# Fitting an antibody to a charged helical surface

A helix that mixes lysines and glutamates with nonpolar side chains poses a chemical problem: a binder must cover the greasy patches without stranding charges away from water. The target here, a bacterial carboxymuconolactone decarboxylase-like domain-containing protein, presents such a surface to an antibody Fv. All structures and binding effects below are computed, not measured.

Target: MSYESDEKKLKAGMEVVEKLKFLSHAGSAISDDFRQHTIETLFGGVWTRPGLEIEERSLITVASLISLNRENELRLHFRGARNLGFSKEKLEEIIFHLAHYAGWPNSVTASNVLDSVWKEMDEEESKT

Starting Fv: VH: EVQLVESGGGLVQPGGSLKLSCAASGFTFSDYFINWVRQAPGKGLEWVARINNEIFFYDTYYADSVKDRFTISRDDSKNTAYLQMNNLKTEDTAVYYCARMKSYNDASLDYWGQGTLVTVSS VL: QTVVTQEPSLTVSPGGTVTLTCGSSTGAVEDDDNANWVQQKPGQAPRGLIGSTSNRLSGTPARFSGSLLGGKAALTLSGVQPEDEAEYYCLLLNVYNAVFGGGTKLTVL

Backbone model:
């Protein structure tokens, strides 16, 4: 079954994928059709909408994933946030804030995930 | 200085196989897509294949004239791209160039290698 | 299957201005076609001049400019120099593939 593509949304979504640089880390189990659908509709159709800047969209997404305790997706979006220019210190402040709204265990988990992602990315950058 | 160096060309009979290499230096190879472009003697340029980088899933694309016979690949740890050419035909005779392309946002073939000659002849 | 069409040859005097064009069989050339211009001098490897319709690549002299003109990609050389004598290829790109034109041989007389 072939996926019916929207080429304009695909191109717009690929531009967002390039800024975030995390989708290739989402794991190999994602089918080609699901990946293309994600690029076109989420990144091309939502992340490109006016009214919020890409950094604001990233921040909201990180806050939601911390609150929902979605570790796998949080790893991806911490990588994305760093690629958009967020500092570790700013993300730590966000975690500190959310302990009071989403709970301490979620914030402890988010702290561990952040440290892990930062170490991975630091190592990747030192090899280049 | 940015360099791309092709190798692996030579004389081969129709139906044979060759594997070309494109060795890169002077830039962060893993940030770039790699294209193969060929030029038959006395003819113009013909795009052959592209391989994307990791951010774009290492996806591969081929000209119709070579699809199912050629396979593009890369090894980022070796800063090298490859073109496996199978079931070669006389019309595949050409100088083969590799060229880098930054991304979909900067789809420019800015630096090219010097080429390697593939001759397919009985 | 897309065909990219260029003038087979053009002639210009030193110091003159010339415009090379690049048309597509599928319709008007747009920014999404990511037009590239590639220079090749006799006996040499190709060299990228212009990408993304109008972006001058590293080492491209300011006398080269790229644009969209009348539904075609265009390469304009203003103040042509003798060393500009070469073959110029247009390339149109999309997500899936790329197609070269037949090339324009520019003669500087």
């Amino acid at each position: 079954m072939s996926y019916e593509s929207d080429e304009k949304k695909l191109k717009a979504g690929m531009e967002v994928v390039e800024k975030l640089k995390f989708l290739s880390h989402a794991g190999s189990a994602i089918s080609d059709d699901f990946r293309q659908h994600t690029i076109e509709t989420l990144f091309g159709g939502v992340w490109t909408r006016p009214g919020l800047e890409i950094e604001e969209r990233s921040l909201i997404t990180v806050a939601s994933l911390i609150s929902l305790n979605r570790e796998n997706e949080l790893r991806l979006h911490f990588r994305g946030a760093r690629n958009l220019g967020f500092s570790k210190e700013k993300l730590e402040e966000i975690i500190f804030h959310l302990a009071h709204y989403a709970g301490w265990p979620n914030s402890v988990t988010a702290s561990n995930v952040l440290d892990s992602v930062w170490k991975e990315m630091d190592e990747e950058e030192s090899k280049t | 200085e940015v360099q791309l160096v092709e190798s692996g060309g030579g004389l081969v009979q129709p139906g044979g196989s060759l594997k070309l290499s494109c060795a890169a230096s002077g830039f962060t190879f893993s940030d770039y897509f790699i294209n193969w472009v060929r030029q038959a003697p006395g003819k113009g340029l013909e795009w052959v294949a592209r391989i994307n980088n990791e951010i774009f899933f290492y996806d591969t694309y081929y000209a119709d004239s070579v699809k199912d016979r050629f396979t593009i690949s890369r090894d980022d740890s070796k800063n090298t791209a490859y073109l496996q050419m199978n079931n070669l035909k006389t019309e595949d005779t050409a100088v083969y160039y590799c060229a880098r392309m930054k991304s979909y946002n900067d789809a420019s073939l800015d630096y090219w290698g010097q080429g390697t000659l593939v001759t397919v002849s009985s | 299957q897309t065909v990219v069409t260029q003038e087979p040859s053009l002639t210009v005097s030193p110091g003159g201005t010339v415009t090379l064009t690049c048309g597509s069989s599928t319709g008007a050339v747009e920014d999404d076609d990511n037009a590239n211009w590639v220079q090749q001098k006799p006996g040499q490897a190709p060299r990228g001049l212009i990408g993304s319709t109008s972006n001058r690549l590293s080492g491209t002299p300011a006398r080269f400019s790229g644009s969209l003109l009348g539904g075609k990609a265009a390469l304009t050389l203003s103040g042509v120099q003798p060393e500009d004598e070469a073959e110029y290829y247009c390339l149109l790109l999309n997500v899936y593939n790329a197609v070269f034109g037949g090339g324009t041989k520019l003669t500087v007389l």

The prefixes H: and L: mark the binder's heavy and light chains, and unprefixed residues belong to the target. Numbering is sequential along each chain. Each variant is built from the best design so far, called the parent sequence.

## 1. L:D32Y

L:D32Y is likely a major setback. In the parent sequence, this CDR-L1 aspartate only grazes K11. With tyrosine the binder cannot be placed reliably, so the contacts do not show whether added bulk or lost charge is responsible.

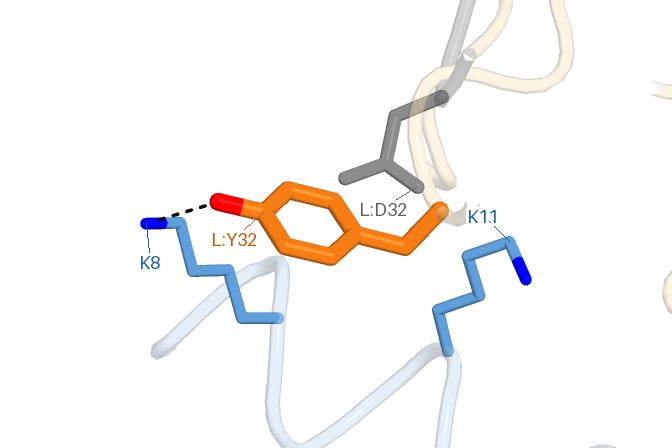
L:D32Y near K8 and K11, with the old side chain in gray, the new one in orange and target residues in blue. Here and below, any dashes link polar atoms that lie close in one sampled model; only those that persist from model to model count as bonds in the text.

## 2. H:S103I and H:N105L

Judged against the parent sequence, H:S103I with H:N105L confers greatly diminished predicted binding. Both original CDR-H3 residues hydrogen-bond to E18, and H:N105 also rests against E15 and E18. No dependable complex emerges for the variant. Hydrocarbon side chains may leave the E18 carboxylate without partners, but neither swap can be blamed alone.

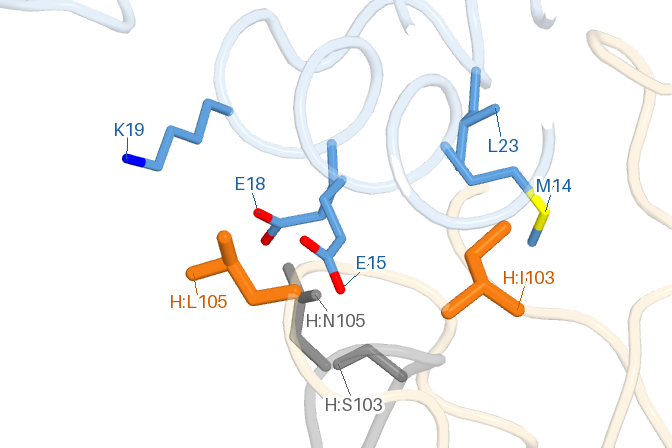
H:S103I and H:N105L beside M14, E15, E18, K19 and L23.

## 3. H:S103G

What H:S103G is expected to do to binding is improve it. Glycine gives up the serine's hydrogen bond and scarcely reaches E18, but its neighbors gain: H:Y104 adds a backbone hydrogen bond to E18 and contact with E15, while H:N105 meets K19. Removing the side chain plausibly lets the loop settle against the helix. The swap is carried forward.

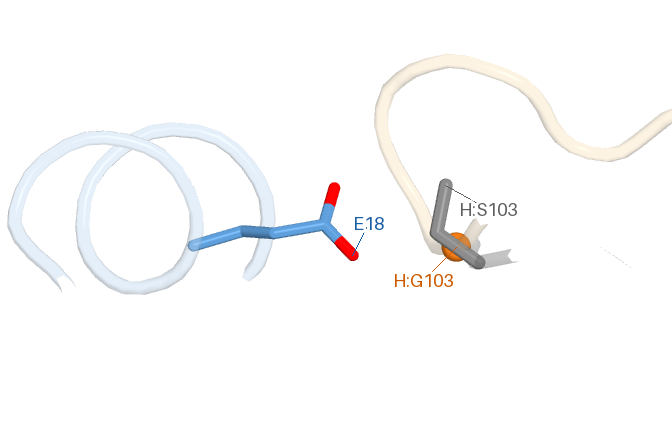
H:S103G next to E18.

## 4. H:Y104W

The binder bearing H:Y104W is predicted to engage the target less tightly than the parent sequence does. Tryptophan keeps the M14 contact and the backbone bond to E18, but trades E15 for K11. Elsewhere, H:F57 loses L23, L:Y96 loses L10, L:V95 moves from K11 to M14, and H:I55 gains F22. The larger ring may fit awkwardly among these particular neighbors, and the parent sequence stands.

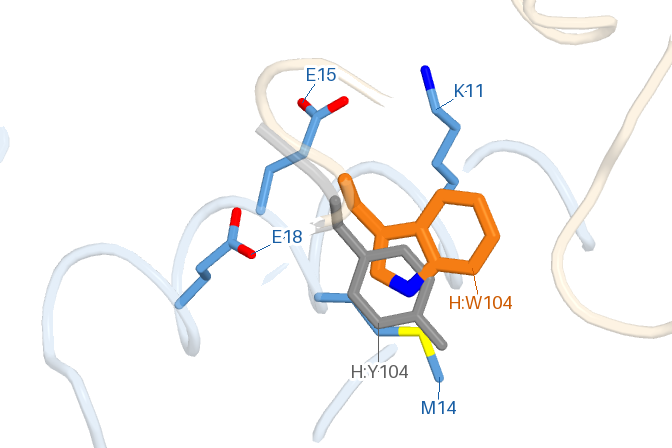
H:Y104W among K11, M14, E15 and E18.

## 5. H:Y104W and H:N105K

Combining H:Y104W with H:N105K is likely a severe setback. In the parent sequence, H:N105 lies against E15 and K19 and hydrogen-bonds to E18 and the E15 backbone. The variant's binding geometry is uncertain. Since tryptophan alone costs less, lysine probably adds harm, perhaps through its length or its positive charge near K19.

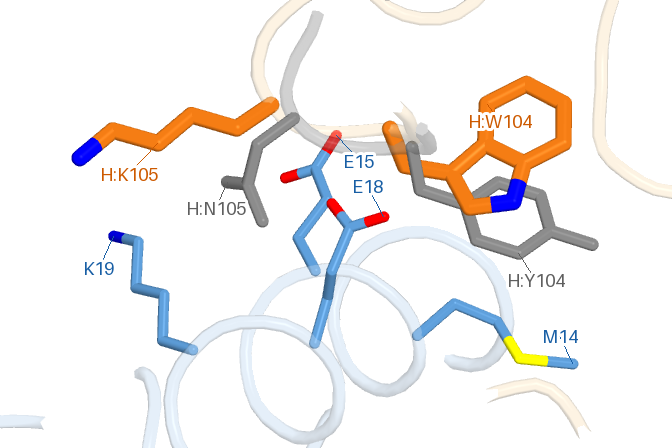
H:Y104W and H:N105K laid onto the earlier pose, with M14, E15, E18 and K19.

## 6. H:Y104G and L:E30R

Relative to the parent sequence, H:Y104G with L:E30R confers much weaker computed binding. Glycine removes the ring that covers M14 and E15, while arginine puts a positive charge where glutamate forms a salt bridge with K8. Either could be costly, and there is no trustworthy model of the complex to help separate them.

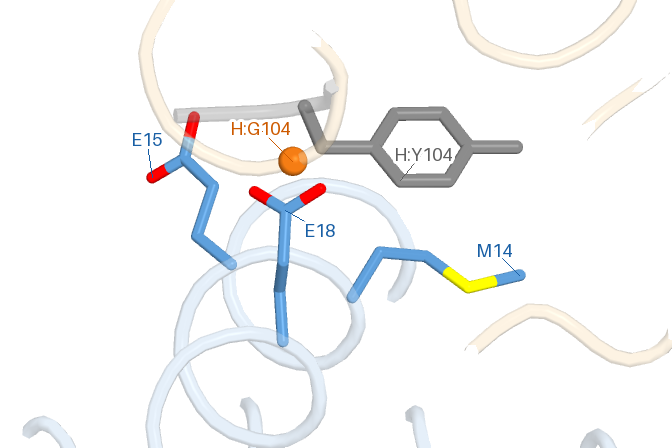
H:Y104G laid onto the earlier pose, with M14, E15 and E18.

## 7. H:N105Y

The predicted effect of H:N105Y on binding is to reduce it sharply. The variant finds no convincing position on the target. Asparagine fits closely among E15, E18 and K19, so a reasonable inference is that a bulky ring cannot occupy the same space.

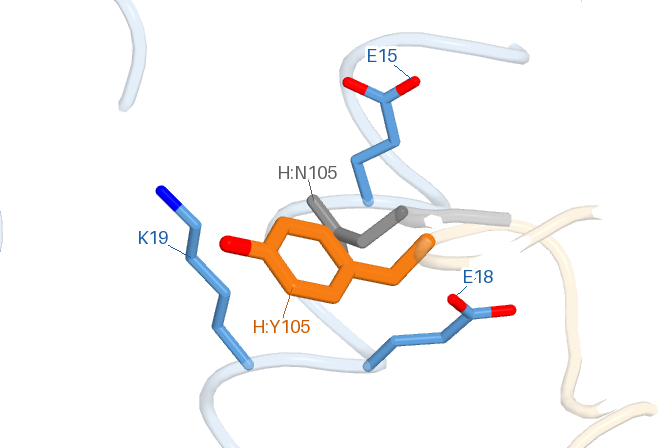
H:N105Y beside E15, E18 and K19.

## 8. H:Y104W and L:N34E

The binder bearing H:Y104W and L:N34E is modelled to engage the target more tightly than the parent sequence does. Where L:N34 only brushes K11, glutamate lies against it and forms a salt bridge, despite the like charge of nearby E15. Tryptophan adds K11 to the tyrosine's contacts with M14, E15 and E18. L:D32 gains a salt bridge to K8, and L:V95 gains packing and a backbone hydrogen bond with E7, although L:Y96 loses L10.

Comparison with variant 4 shows that L:N34E helps when tryptophan is present, though not whether it needs tryptophan. Both swaps are carried forward.

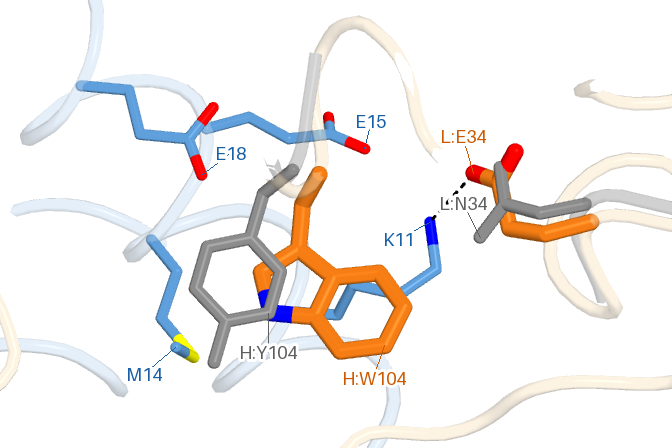
H:Y104W and L:N34E around K11, M14, E15 and E18.

## 9. L:E30F and L:Y96L

L:E30F with L:Y96L is likely a large setback. Phenylalanine forfeits the K8 salt bridge and finds no lasting contact. In CDR-L3, leucine loses the tyrosine's hydrogen bonds to S5 and Q36 and most of its contact with E7. The binder also shifts on the target, suggesting that one or both original residues help to anchor it.

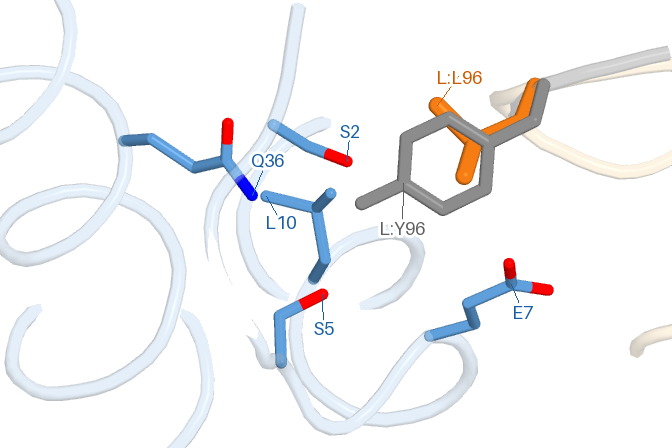
L:Y96L near S2, S5, E7, L10 and Q36.

## 10. H:F56L

Judged against the parent sequence, H:F56L confers greatly improved predicted binding. This CDR-H2 position touches M14, V17 and E18 before and after the swap, but H:I55 now reaches V17 and H:F57 reaches I39. Leucine, smaller yet still nonpolar, may let the whole loop sit closer. The swap joins the parent sequence.

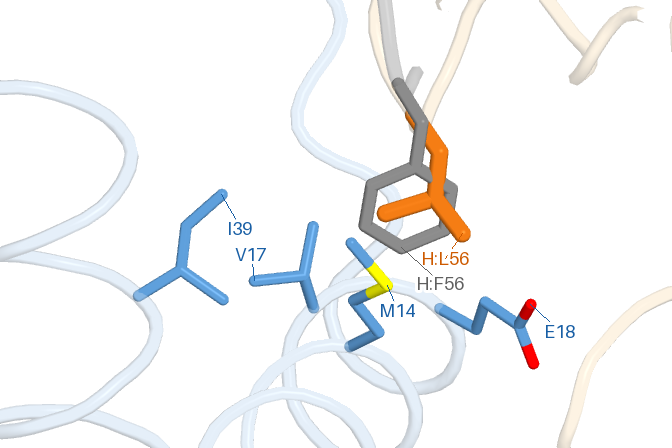
H:F56L with M14, V17, E18 and I39.

## 11. H:L56Q

What H:L56Q does to modelled binding is reduce it. Glutamine stays against M14 and adds hydrogen bonds to E18 and the M14 backbone, but loses V17. A polar group must shed water to make such bonds, so they probably fail to repay the lost nonpolar packing. Leucine stays.

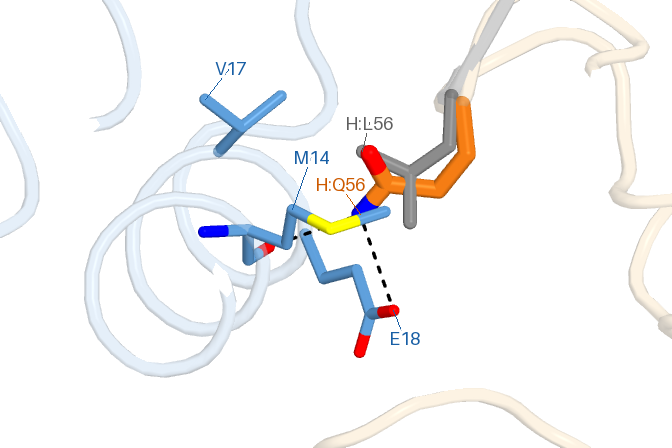
H:L56Q against M14, V17 and E18.

## 12. L:E34L

The binder bearing L:E34L is expected to engage the target about as tightly as the parent sequence does. Leucine still lies against K11, losing both the salt bridge and the repulsion from E15. Elsewhere, L:D32 gains backbone hydrogen bonds to K8 and K11 and H:W104 gains packing with E18, while L:E30 loses its K8 bridge and H:F57 loses I39. Contact with K11 may therefore matter more here than charge. Glutamate is retained.

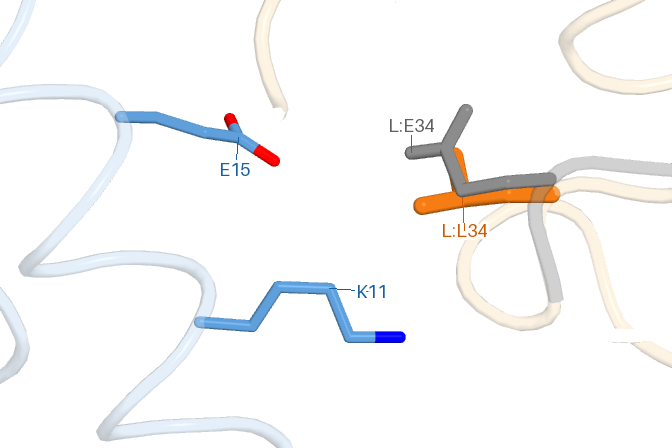
L:E34L near K11 and E15.

## 13. H:N105D

H:N105D is likely a wash. Aspartate keeps the backbone bond to E18 and gains a salt bridge with K19, but gives up the asparagine's other hydrogen bonds and brings negative charge close to E15 and E18. H:F57 also loses I39. With side-chain size preserved, gains and losses appear to cancel, and asparagine stays.

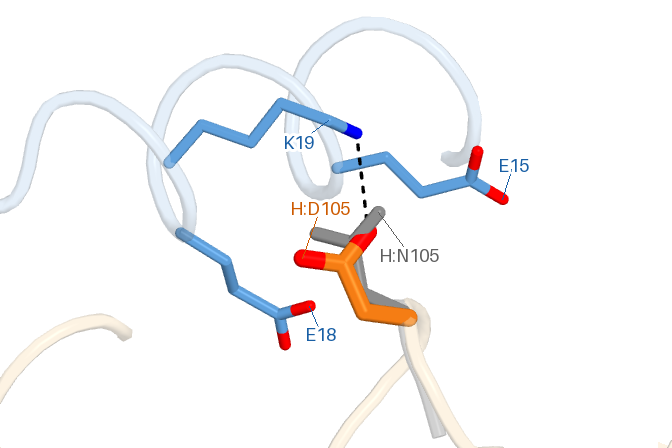
H:N105D among E15, E18 and K19.

## 14. H:F57Y and H:N105S

Compared with the parent sequence, H:F57Y with H:N105S confers diminished predicted binding. Tyrosine keeps the contacts with R35 and I39 and adds S24. Serine keeps the hydrogen bonds to E18 but no longer reaches E15 or K19. That loss is a plausible cause, although neither swap is tested alone. Neither is kept.

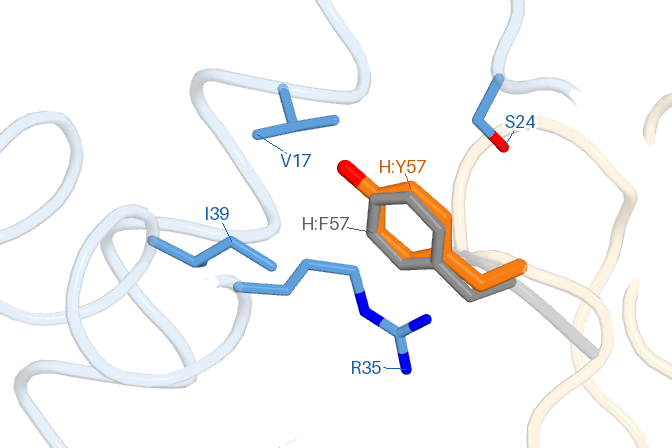
H:F57Y with V17, S24, R35 and I39.

## 15. H:F57Q

The computed effect of H:F57Q on binding is to reduce it. Glutamine still lies along R35 and hydrogen-bonds to it, but loses I39, while L:V95 gains L10. As in variant 11, a new hydrogen bond seems a poor exchange for nonpolar contact. Phenylalanine stays.

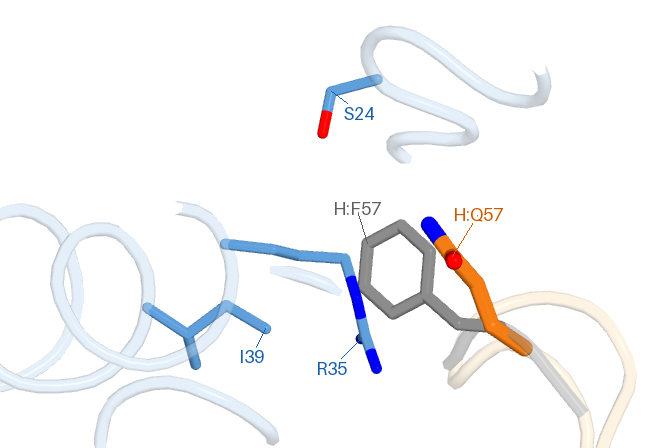
H:F57Q beside S24, R35 and I39.

## The resulting design

The best design is variant 10, which carries H:F56L, H:S103G, H:Y104W and L:N34E and is predicted to bind far better than the starting Fv.

Final Fv: VH: EVQLVESGGGLVQPGGSLKLSCAASGFTFSDYFINWVRQAPGKGLEWVARINNEILFYDTYYADSVKDRFTISRDDSKNTAYLQMNNLKTEDTAVYYCARMKGWNDASLDYWGQGTLVTVSS VL: QTVVTQEPSLTVSPGGTVTLTCGSSTGAVEDDDEANWVQQKPGQAPRGLIGSTSNRLSGTPARFSGSLLGGKAALTLSGVQPEDEAEYYCLLLNVYNAVFGGGTKLTVL

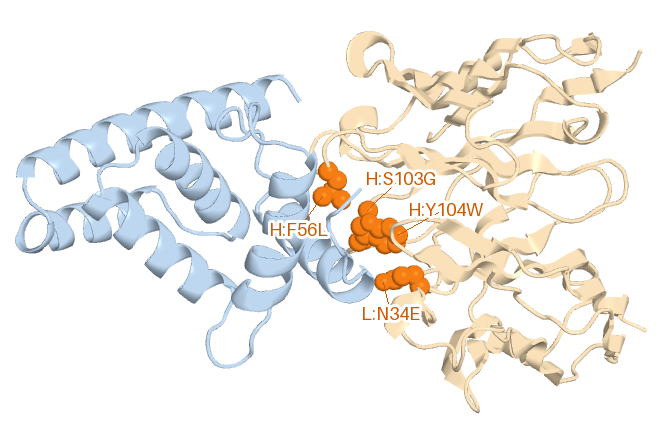
The whole final complex, with the target in pale blue, the binder in pale orange and side chains that differ from the start as orange spheres.

## What this target wants from a binder

In CDR-H2, the predictions favor nonpolar side chains: leucine at H:56 over M14 and V17, and phenylalanine at H:57 against R35 and I39. Glutamine is a poorer choice at either position. H:I55 adds packing and H:D59 pairs with R35, though neither is varied.

In CDR-H3, they favor glycine at H:103, an aromatic ring at H:104 over M14, and a compact asparagine or aspartate at H:105 beside E18 and K19. Tryptophan at H:104 is favored only alongside a side chain at L:34 that lies against K11, whether glutamate or leucine.

Elsewhere in the light chain, they favor keeping the acidic L:E30 and L:D32 near K8, and L:Y96 bonded to S5 and Q36, although the evidence for L:E30 and L:Y96 comes from paired swaps. The main things to avoid are bulk at H:105, tyrosine at L:32, and hydrogen bonds bought at the expense of nonpolar packing.